# Antibody Fv variants against a helical face of L-rhamnose mutarotase

The binder covers a mostly helical surface of L-rhamnose mutarotase from *Catenulispora*, where alanines and a phenylalanine form a nonpolar patch among acidic and basic side chains. All structures and binding effects described here are computed; none are measured.

Target sequence: MRGVLVRVAIHTRLKPEGVTGYEQAHDDIPPEIPELLRAGGCTAWTIWRNGVDLFHLVECEDWEALRAFLADKDDDRAWQARVGVFRDFSLVGGDQPLPMIFELPEG

Starting Fv: VH: QVQLVQSGAEVKKPGSSVKVSCKASGGTFRYHFVHWVRQAPGQGLEWMGEIFPKPRVTDYNQRFKGRVTITADESTSTAYMELSSLRSEDTAVYYCARKTDDLSQHGLAIWGQGTLVTVSS VL: DIVMTQTPLSLSVTPGQPASISCRSSQSLVDAAGKTFLHWYLQKPGQSPQLLIYEASNRASGVPDRFSGSGSGTDFTLKISRVEAEDVGVYYCMQKKKNPRTFGQGTKLEIK

Predicted starting complex, target first:
Amino acid sequence: MRGVLVRVAIHTRLKPEGVTGYEQAHDDIPPEIPELLRAGGCTAWTIWRNGVDLFHLVECEDWEALRAFLADKDDDRAWQARVGVFRDFSLVGGDQPLPMIFELPEG
Amino acid sequence: QVQLVQSGAEVKKPGSSVKVSCKASGGTFRYHFVHWVRQAPGQGLEWMGEIFPKPRVTDYNQRFKGRVTITADESTSTAYMELSSLRSEDTAVYYCARKTDDLSQHGLAIWGQGTLVTVSS
Amino acid sequence: DIVMTQTPLSLSVTPGQPASISCRSSQSLVDAAGKTFLHWYLQKPGQSPQLLIYEASNRASGVPDRFSGSGSGTDFTLKISRVEAEDVGVYYCMQKKKNPRTFGQGTKLEIK
């Protein structure tokens, strides 16, 4: 049953030497990963990059449910391990939703 | 603290169905797979299937897929397991189980008390 | 399906003596991130199973330190350094790496 969609913004970071590998991995994303995201209630996931910084915009039914669902899926854990080699995990506050400070009202 | 409380024992005839309930309290119901495991008298443990309550996603042990249906009702924090076309070898204790709220720990730490289902003519 | 094989299936131990239970899986239980999806349970007489060891070597909350788990890949061991009367029951290993989830046959521990 579809509920109200929420938007979640996430900041993650790459190792400088990991940028090319990270992008190449997403050019060849295993098809089961988009299928899992949809099964867990995700309707959109966009990743933007500036240097080593990644900005994710996620649309989903419930962010915590999506995270919990994916945590128990072997294919997602394998995917996260594969792309994780390119990530810089020293970023404080990474992988946590960013607060929204402004949204343009509808005109 | 999360607790799982199951429905009471049942006596059933061959060919009928049984539906066992598993009510969760003291935690987040929708964020965890609920697993169903059975144990015939004097035998080991056998995994039957699992459900993620919302969004609803199920997976079944193929041995039971044609006869078992697992459902969940988020509004009552209750999972259900229904086994149809019962046979005498389905006589067993049926358990529900889940992991803790810590997403990084994957063991099944929380178990219901078990529901004895006896299938006899 | 991943087959889980326990040895021995039955064990009789004098109180205070050590015990060791082996579990072997037909496939590796280590995922790409290096985490091992092997868990140990104790089912005491008349009770539901209780989690003893998760992810091969971590004791669950409230489990005495005389219980330890080790191993990786396909070969795993549960050890009890000094068996006590309350340790009587059936011990199961379980894999949660792939569906269907599967258990070993169980090892019945008795006091001699």
């Amino acid at each position: 049953m579809r509920g109200v969609l929420v938007r979640v913004a996430i900041h993650t970071r790459l190792k400088p030497e990991g940028v090319t590998g990270y992008e190449q991995a997403h050019d060849d994303i295993p098809p089961e990963i988009p299928e899992l995201l949809r099964a867990g209630g995700c309707t959109a996931w966009t990743i933007w990059r500036n240097g080593v910084d990644l900005f994710h915009l996620v649309e989903c039914e419930d962010w915590e449910a999506l995270r919990a669902f994916l945590a128990d899926k072997d294919d997602d854990r394998a995917w996260q391990a594969r792309v994780g080699v390119f990530r810089d995990f020293s970023l404080v506050g990474g992988d946590q939703p960013l607060p929204m400070i402004f949204e343009l009202p509808e005109g | 603290q999360v607790q799982l409380v199951q429905s009471g024992a049942e006596v059933k005839k061959p060919g009928s169905s049984v539906k066992v309930s598993c009510k969760a309290s003291g935690g987040t119901f929708r964020y965890h797979f609920v697993h169903w495991v059975r144990q015939a008298p004097g035998q080991g443990l056998e995994w039957m299937g699992e459900i993620f309550p919302k969004p609803r996603v199920t997976d079944y042990n193929q041995r039971f897929k044609g006869r078992v249906t697992i459902t969940a009702d988020e509004s009552t924090s209750t999972a259900y397991m229904e086994l149809s076309s019962l046979r005498s070898e389905d006589t067993a204790v049926y358990y529900c189980a889940r992991k803790t709220d810590d997403l990084s720990q994957h063991g099944l730490a929380i178990w219901g008390q078990g529901t004895l289902v006896t299938v006899s003519s | 399906d991943i087959v889980m094989t326990q040895t021995p299936l039955s064990l009789s131990v004098t109180p205070g003596q050590p015990a060791s239970i082996s579990c072997r899986s037909s496939q590796s239980l280590v995922d790409a991130a290096g985490k091992t999806f092997l868990h140990w349970y104790l089912q005491k007489p008349g009770q539901s199973p209780q989690l003893l060891i998760y992810e091969a070597s971590n004791r669950a909350s409230g489990v005495p330190d005389r219980f330890s788990g080790s191993g990786s890949g396909t070969d795993f061991t549960l050890k009890i350094s000094r068996v006590e009367a309350e340790d009587v029951g059936v011990y199961y290993c379980m894999q949660k790496k792939k569906n269907p989830r599967t258990f070993g046959q169980g090892t019945k521990l008795e006091i001699k």

Numbering runs sequentially along each chain and follows no antibody scheme. Binder residues carry the prefix VH or VL, and unprefixed residues belong to the target.

## The Asp72 region and the Gly40 loop

When VL K96T is modeled, the complex is more stable than with the starting design. VL Lys96, in CDR-L3, forms a salt bridge with Asp72, whereas the threonine makes no persistent contact. Meanwhile, VH Glu50 gains a salt bridge with Lys73. Removing the lysine may let the surrounding charges pair more favorably. This variant becomes the current lead.

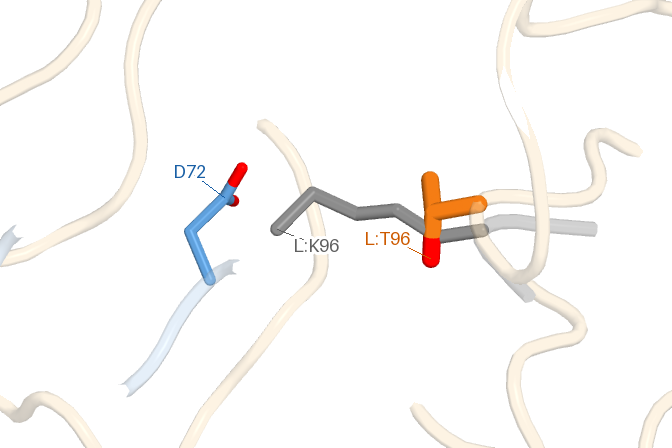
VL K96T beside Asp72, with the old side chain in gray, the new one in orange and the target in blue. These views use one predicted model apiece and draw its polar contacts as dashes; the text follows the consensus of the predictions, so the two can differ.

Once VH P55F + VL F37Y is introduced, the binder is predicted to grip the target more tightly than the current lead does. In CDR-H2, VH Pro55 touches only Gly40, while phenylalanine also reaches Ala65, Leu66 and Phe69. In CDR-L1, either ring at VL 37 rests against Arg77, which gains a hydrogen bond from VH His106 and loses its salt bridge with VL Asp31. Broader nonpolar burial is a plausible cause, although neither mutation is isolated. Both are carried forward.

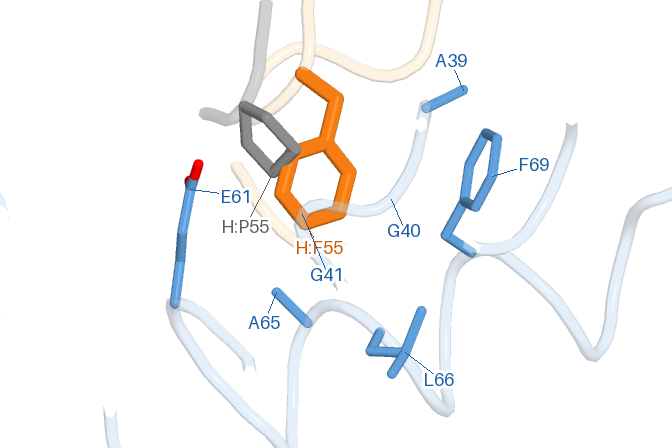
VH P55F with the Gly40 loop, Ala65, Leu66 and Phe69.

## Around Arg77

Were the binder to take on VH H106R + VL N99D, the predicted result would be a large loss of binding. VH His106 in CDR-H3 packs against Arg77 and hydrogen-bonds to it; arginine instead brings a positive charge close. Likewise, VL Asn99 in CDR-L3 exchanges a backbone hydrogen bond to Asp74 for a negative charge beside that acid. Repulsion at either site could account for the loss, and the current lead stands.

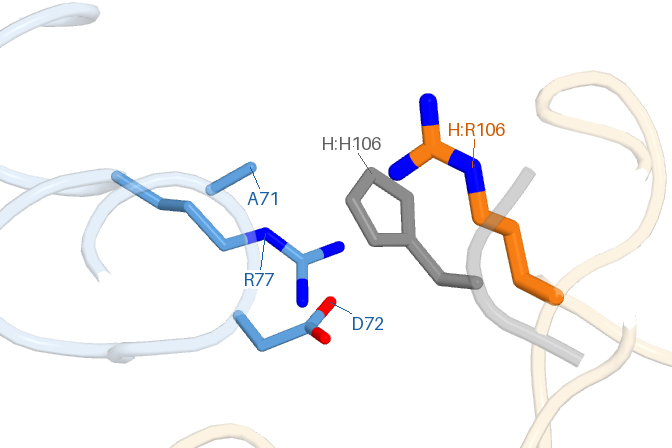
VH H106R with Ala71, Asp72 and Arg77.

VL Y37I versus the current lead gives a large predicted advantage to the lead. Tyrosine lies against Arg77, but isoleucine holds no lasting contact, and the VH His106 hydrogen bond to Arg77 also disappears. A restored salt bridge from VL Asp31 does not compensate. The shorter, branched side chain probably cannot reach the arginine as a flat ring does.

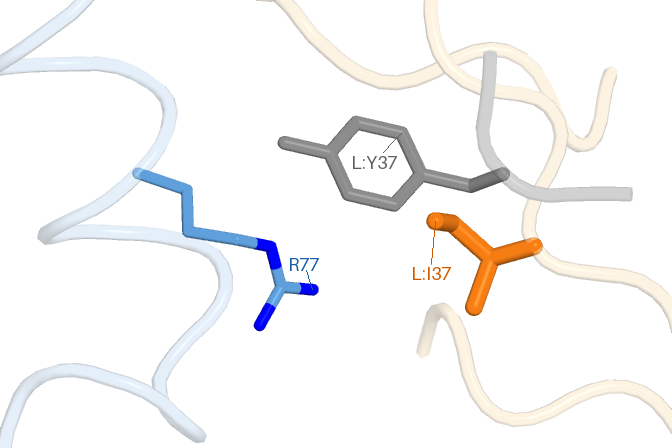
VL Y37I beside Arg77.

With VH F55M + VL Y37D, the binder is expected to bind far less tightly. The mutations remove the ring spanning Gly40 to Phe69 and the ring against Arg77. No reliable bound arrangement emerges, so the new contacts are unknown and the loss cannot be apportioned. Neither mutation is kept.

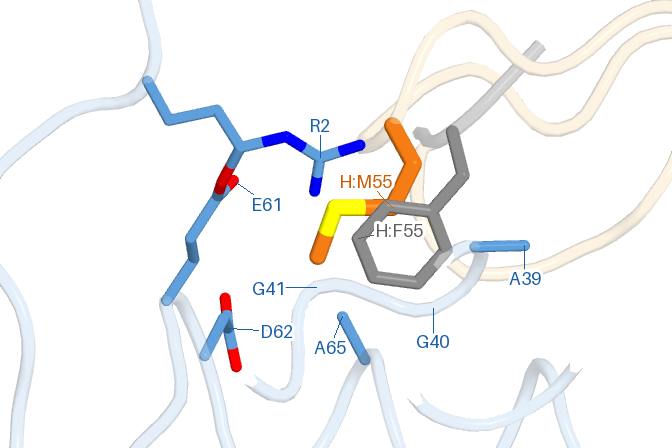
VH F55M with the Gly40 loop, Glu61, Asp62 and Ala65.

## The Ala65–Phe69 patch and its acidic flanks

Introducing VH Y31H + VH K99N gives a decline in predicted binding. In CDR-H1, histidine preserves the tyrosine's hydrogen bond to Asp62 and its contact with Ala65, but no longer packs against Asp62 or Glu64. In CDR-H3, asparagine gives up the lysine's packing and salt bridge with Asp72. VL Arg101 switches from Asp74 to Asp72, which now also lies near VH Glu50. Reduced packing or poorer charge balance may be responsible, and the pair is set aside.

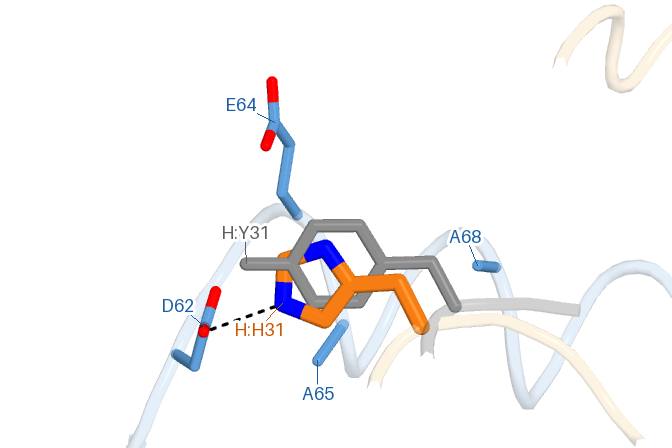
VH Y31H with Asp62, Glu64, Ala65 and Ala68.

When VH F55T is modeled, the complex is strongly destabilized. Threonine retains Gly40 but loses Ala65, Leu66 and Phe69, and the VH His106 hydrogen bond to Arg77 lapses. This single mutation suggests that VH 55 needs enough nonpolar bulk to extend from the loop onto the helix. Phenylalanine stays.

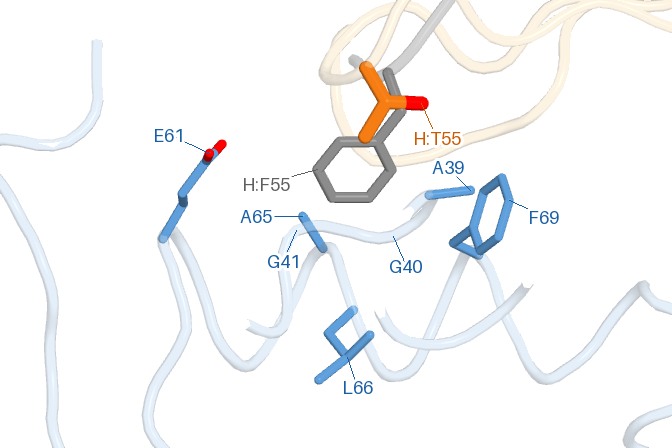
VH F55T with the Gly40 loop, Ala65, Leu66 and Phe69.

Once VL R101N is made, the binder is predicted to hold the target more loosely than the current lead does. VL Arg101 in CDR-L3 pairs with Asp74 while lying near the like charge of Arg77. Asparagine engages neither, and VH His106 again loses its hydrogen bond. The salt bridge appears to be worth more than the repulsion costs, and arginine is retained.

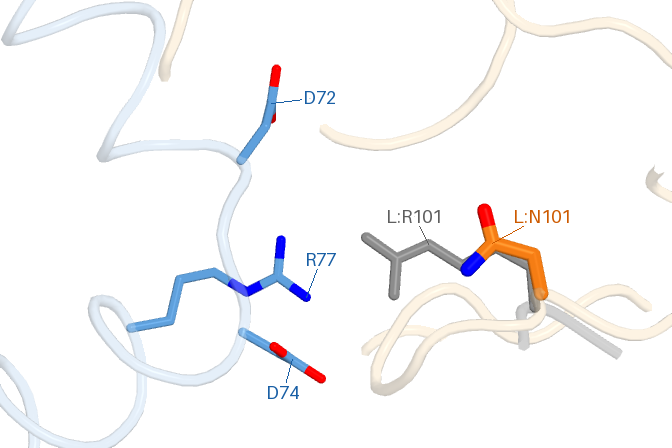
VL R101N with Asp72, Asp74 and Arg77.

Were the binder to adopt VH F52T + VL Y37T, computed binding would fall sharply. In the current lead, VH Phe52 of CDR-H2 covers Ala68 and Phe69, and VL Tyr37 meets Arg77. Threonines offer much less packing surface, but the variant cannot be placed on the target with confidence, so contacts cannot confirm this explanation. It is dropped.

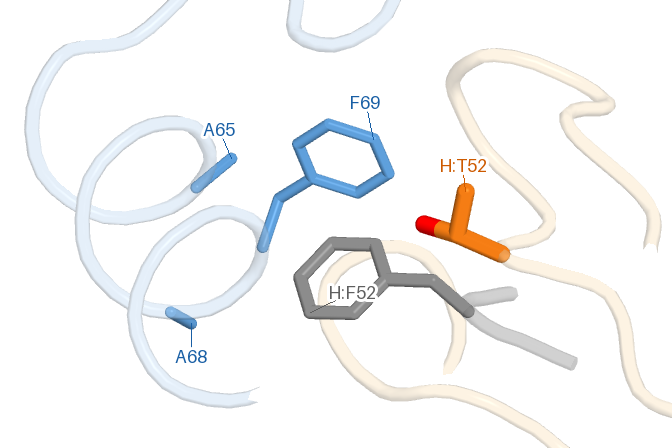
VH F52T with Ala65, Ala68 and Phe69.

VH F52V + VL K97R versus the current lead favors the lead by a wide predicted margin. Valine keeps VH 52 nonpolar but shrinks it, while arginine preserves the charge of a CDR-L3 lysine that only grazes Asp74 and Arg77. The bound geometry is again uncertain. Loss of the ring over Ala68 and Phe69 is the likelier cause on chemical grounds, but the pairing leaves this open.

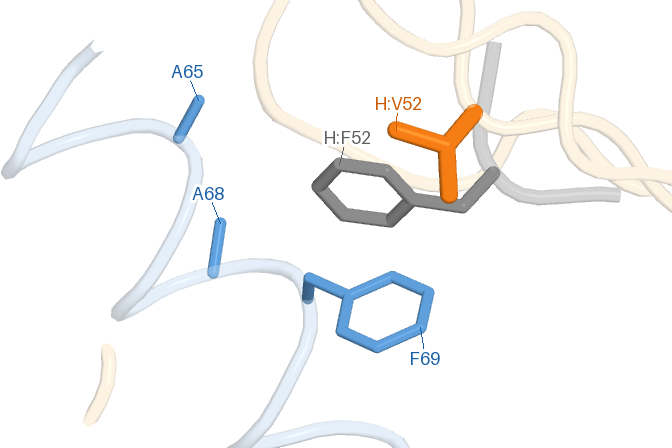
VH F52V with Ala65, Ala68 and Phe69.

## Around Lys73 and Asp74

With VH F33L + VL K98D, the binder is expected to bind less tightly. VH Phe33 in CDR-H1 contacts Phe69, Asp72 and Lys73, whereas leucine keeps only Asp72. VH Phe55 also loses Leu66, and VH His106 its hydrogen bond. In CDR-L3, VL 98 skims Asp74 as either residue. Lost aromatic packing may explain the decline, though an added acid near Asp74 could contribute. The current lead is unchanged.

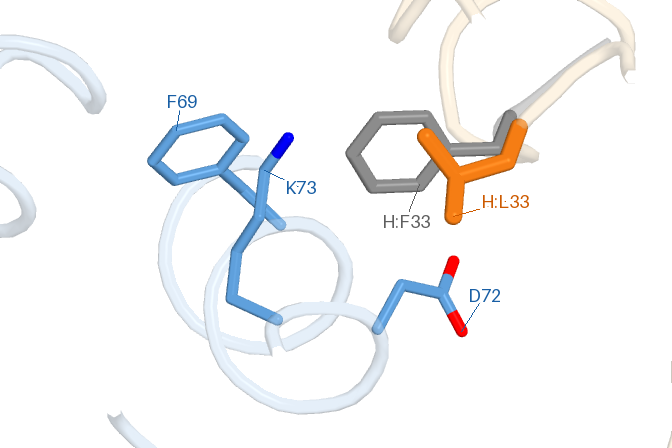
VH F33L with Phe69, Asp72 and Lys73.

Introducing VL K98V yields essentially no shift in predicted binding. Lysine only brushes Asp74, and valine makes similarly marginal contact with Asp74 and Arg77. A positive charge seems dispensable at this peripheral site. The mutation is not carried forward.

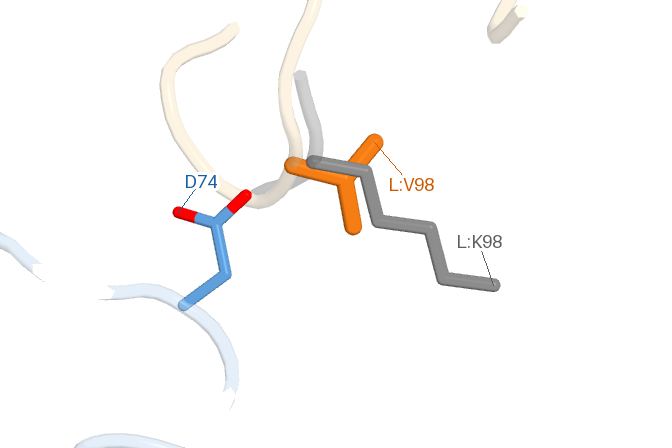
VL K98V beside Asp74.

When VH Y31I + VH V57W is modeled, the complex is stabilized. Isoleucine gives up the tyrosine's hydrogen bond and packing with Asp62 but still meets Glu64 and Ala65. In CDR-H2, tryptophan keeps the valine's contact with Phe69 and extends to Lys73, while VH Phe55 loses Leu66. An indole against the lysine's aliphatic stem may outweigh these losses, although the effects of the mutations cannot be separated. This variant becomes the current lead.

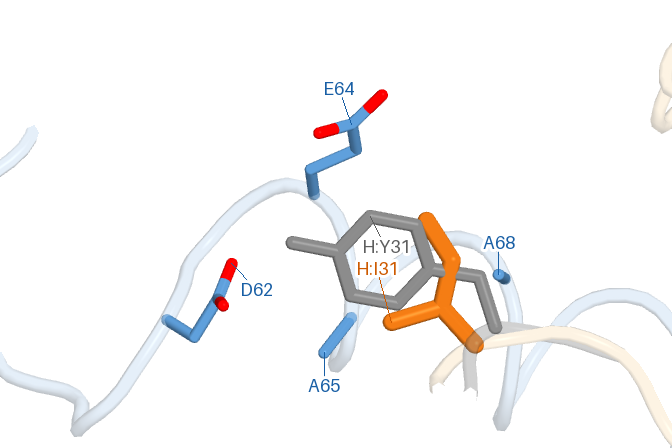
VH Y31I with Asp62, Glu64, Ala65 and Ala68.

## The Arg77–Val85 helix

Once VL Y37E is made, the binder is predicted to grip about as tightly as the current lead. Glutamate replaces ring packing against Arg77 with a salt bridge. Elsewhere, VH Lys99 loses its bridge to Asp72, VL Asp31 approaches the like charge of Asp74, and both VL Asp31 and VL Ala32 leave Ala81. Taken with the isoleucine variant, this suggests that VL 37 must engage Arg77, whether by ring or by charge. Tyrosine is kept.

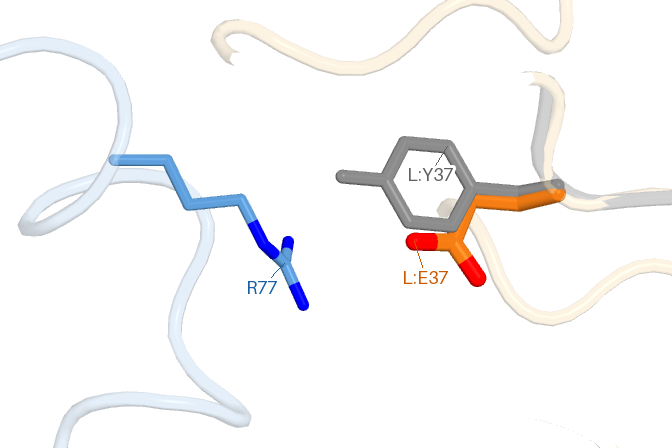
VL Y37E beside Arg77, with the previous binder superimposed on the new pose.

Were the binder to take on VH L108F + VL A32I, predicted binding would be about unchanged. VH 108 in CDR-H3 has no persistent target contact as either residue. In CDR-L1, isoleucine keeps the alanine's contact with Ala81 and adds Val85. The contacts do not explain why this extra packing brings no net gain, and neither mutation is adopted.

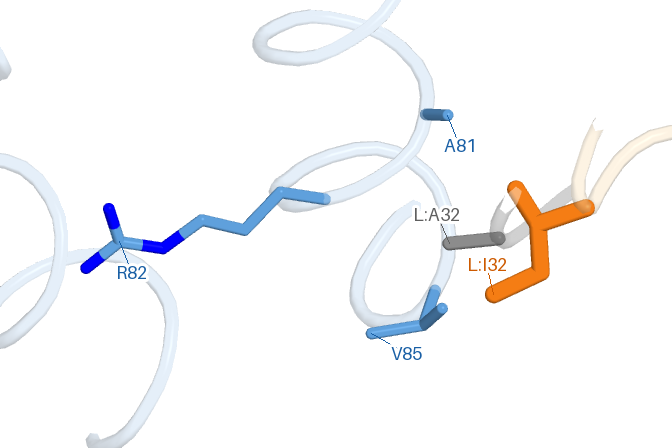
VL A32I with Ala81, Arg82 and Val85.

## The whole interface

The best design carries VH Y31I + VH P55F + VH V57W + VL F37Y + VL K96T. It is predicted to bind far better than the starting Fv, with moderate confidence in the modeled interface.

Final Fv: VH: QVQLVQSGAEVKKPGSSVKVSCKASGGTFRIHFVHWVRQAPGQGLEWMGEIFPKFRWTDYNQRFKGRVTITADESTSTAYMELSSLRSEDTAVYYCARKTDDLSQHGLAIWGQGTLVTVSS VL: DIVMTQTPLSLSVTPGQPASISCRSSQSLVDAAGKTYLHWYLQKPGQSPQLLIYEASNRASGVPDRFSGSGSGTDFTLKISRVEAEDVGVYYCMQTKKNPRTFGQGTKLEIK

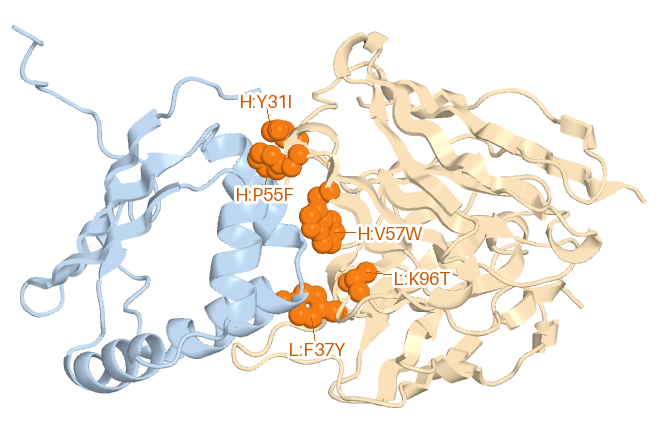
The final complex, with the target in pale blue, the binder in pale orange and side chains that differ from the start as orange spheres.

The predictions favor an aromatic cluster around Phe69: phenylalanines at VH 33, VH 52 and VH 55, and tryptophan at VH 57. The evidence is most direct for VH 55, since the others change only in pairs. VH Ile31 and VH Leu103 extend the packing along the helix, and a hydrogen bond from VH 31 appears unnecessary.

Around this cluster, the models favor complementary charges, with VH Arg30 at Asp62, VH Glu50 at Lys73 and VH Lys99 at Asp72. They also prefer arginine to asparagine at VL 101, although its Asp74 bridge is absent from the final model. Not every salt bridge helps: VL 96 fares better as threonine, which in the final design makes a backbone hydrogen bond to Arg77. VL 37 suits a side chain that reaches Arg77, such as tyrosine or glutamate.

The predictions argue against shrinking the aromatic cluster, placing a short side chain at VL 37, or trading hydrogen bonds to Asp74 and Arg77 for like charges.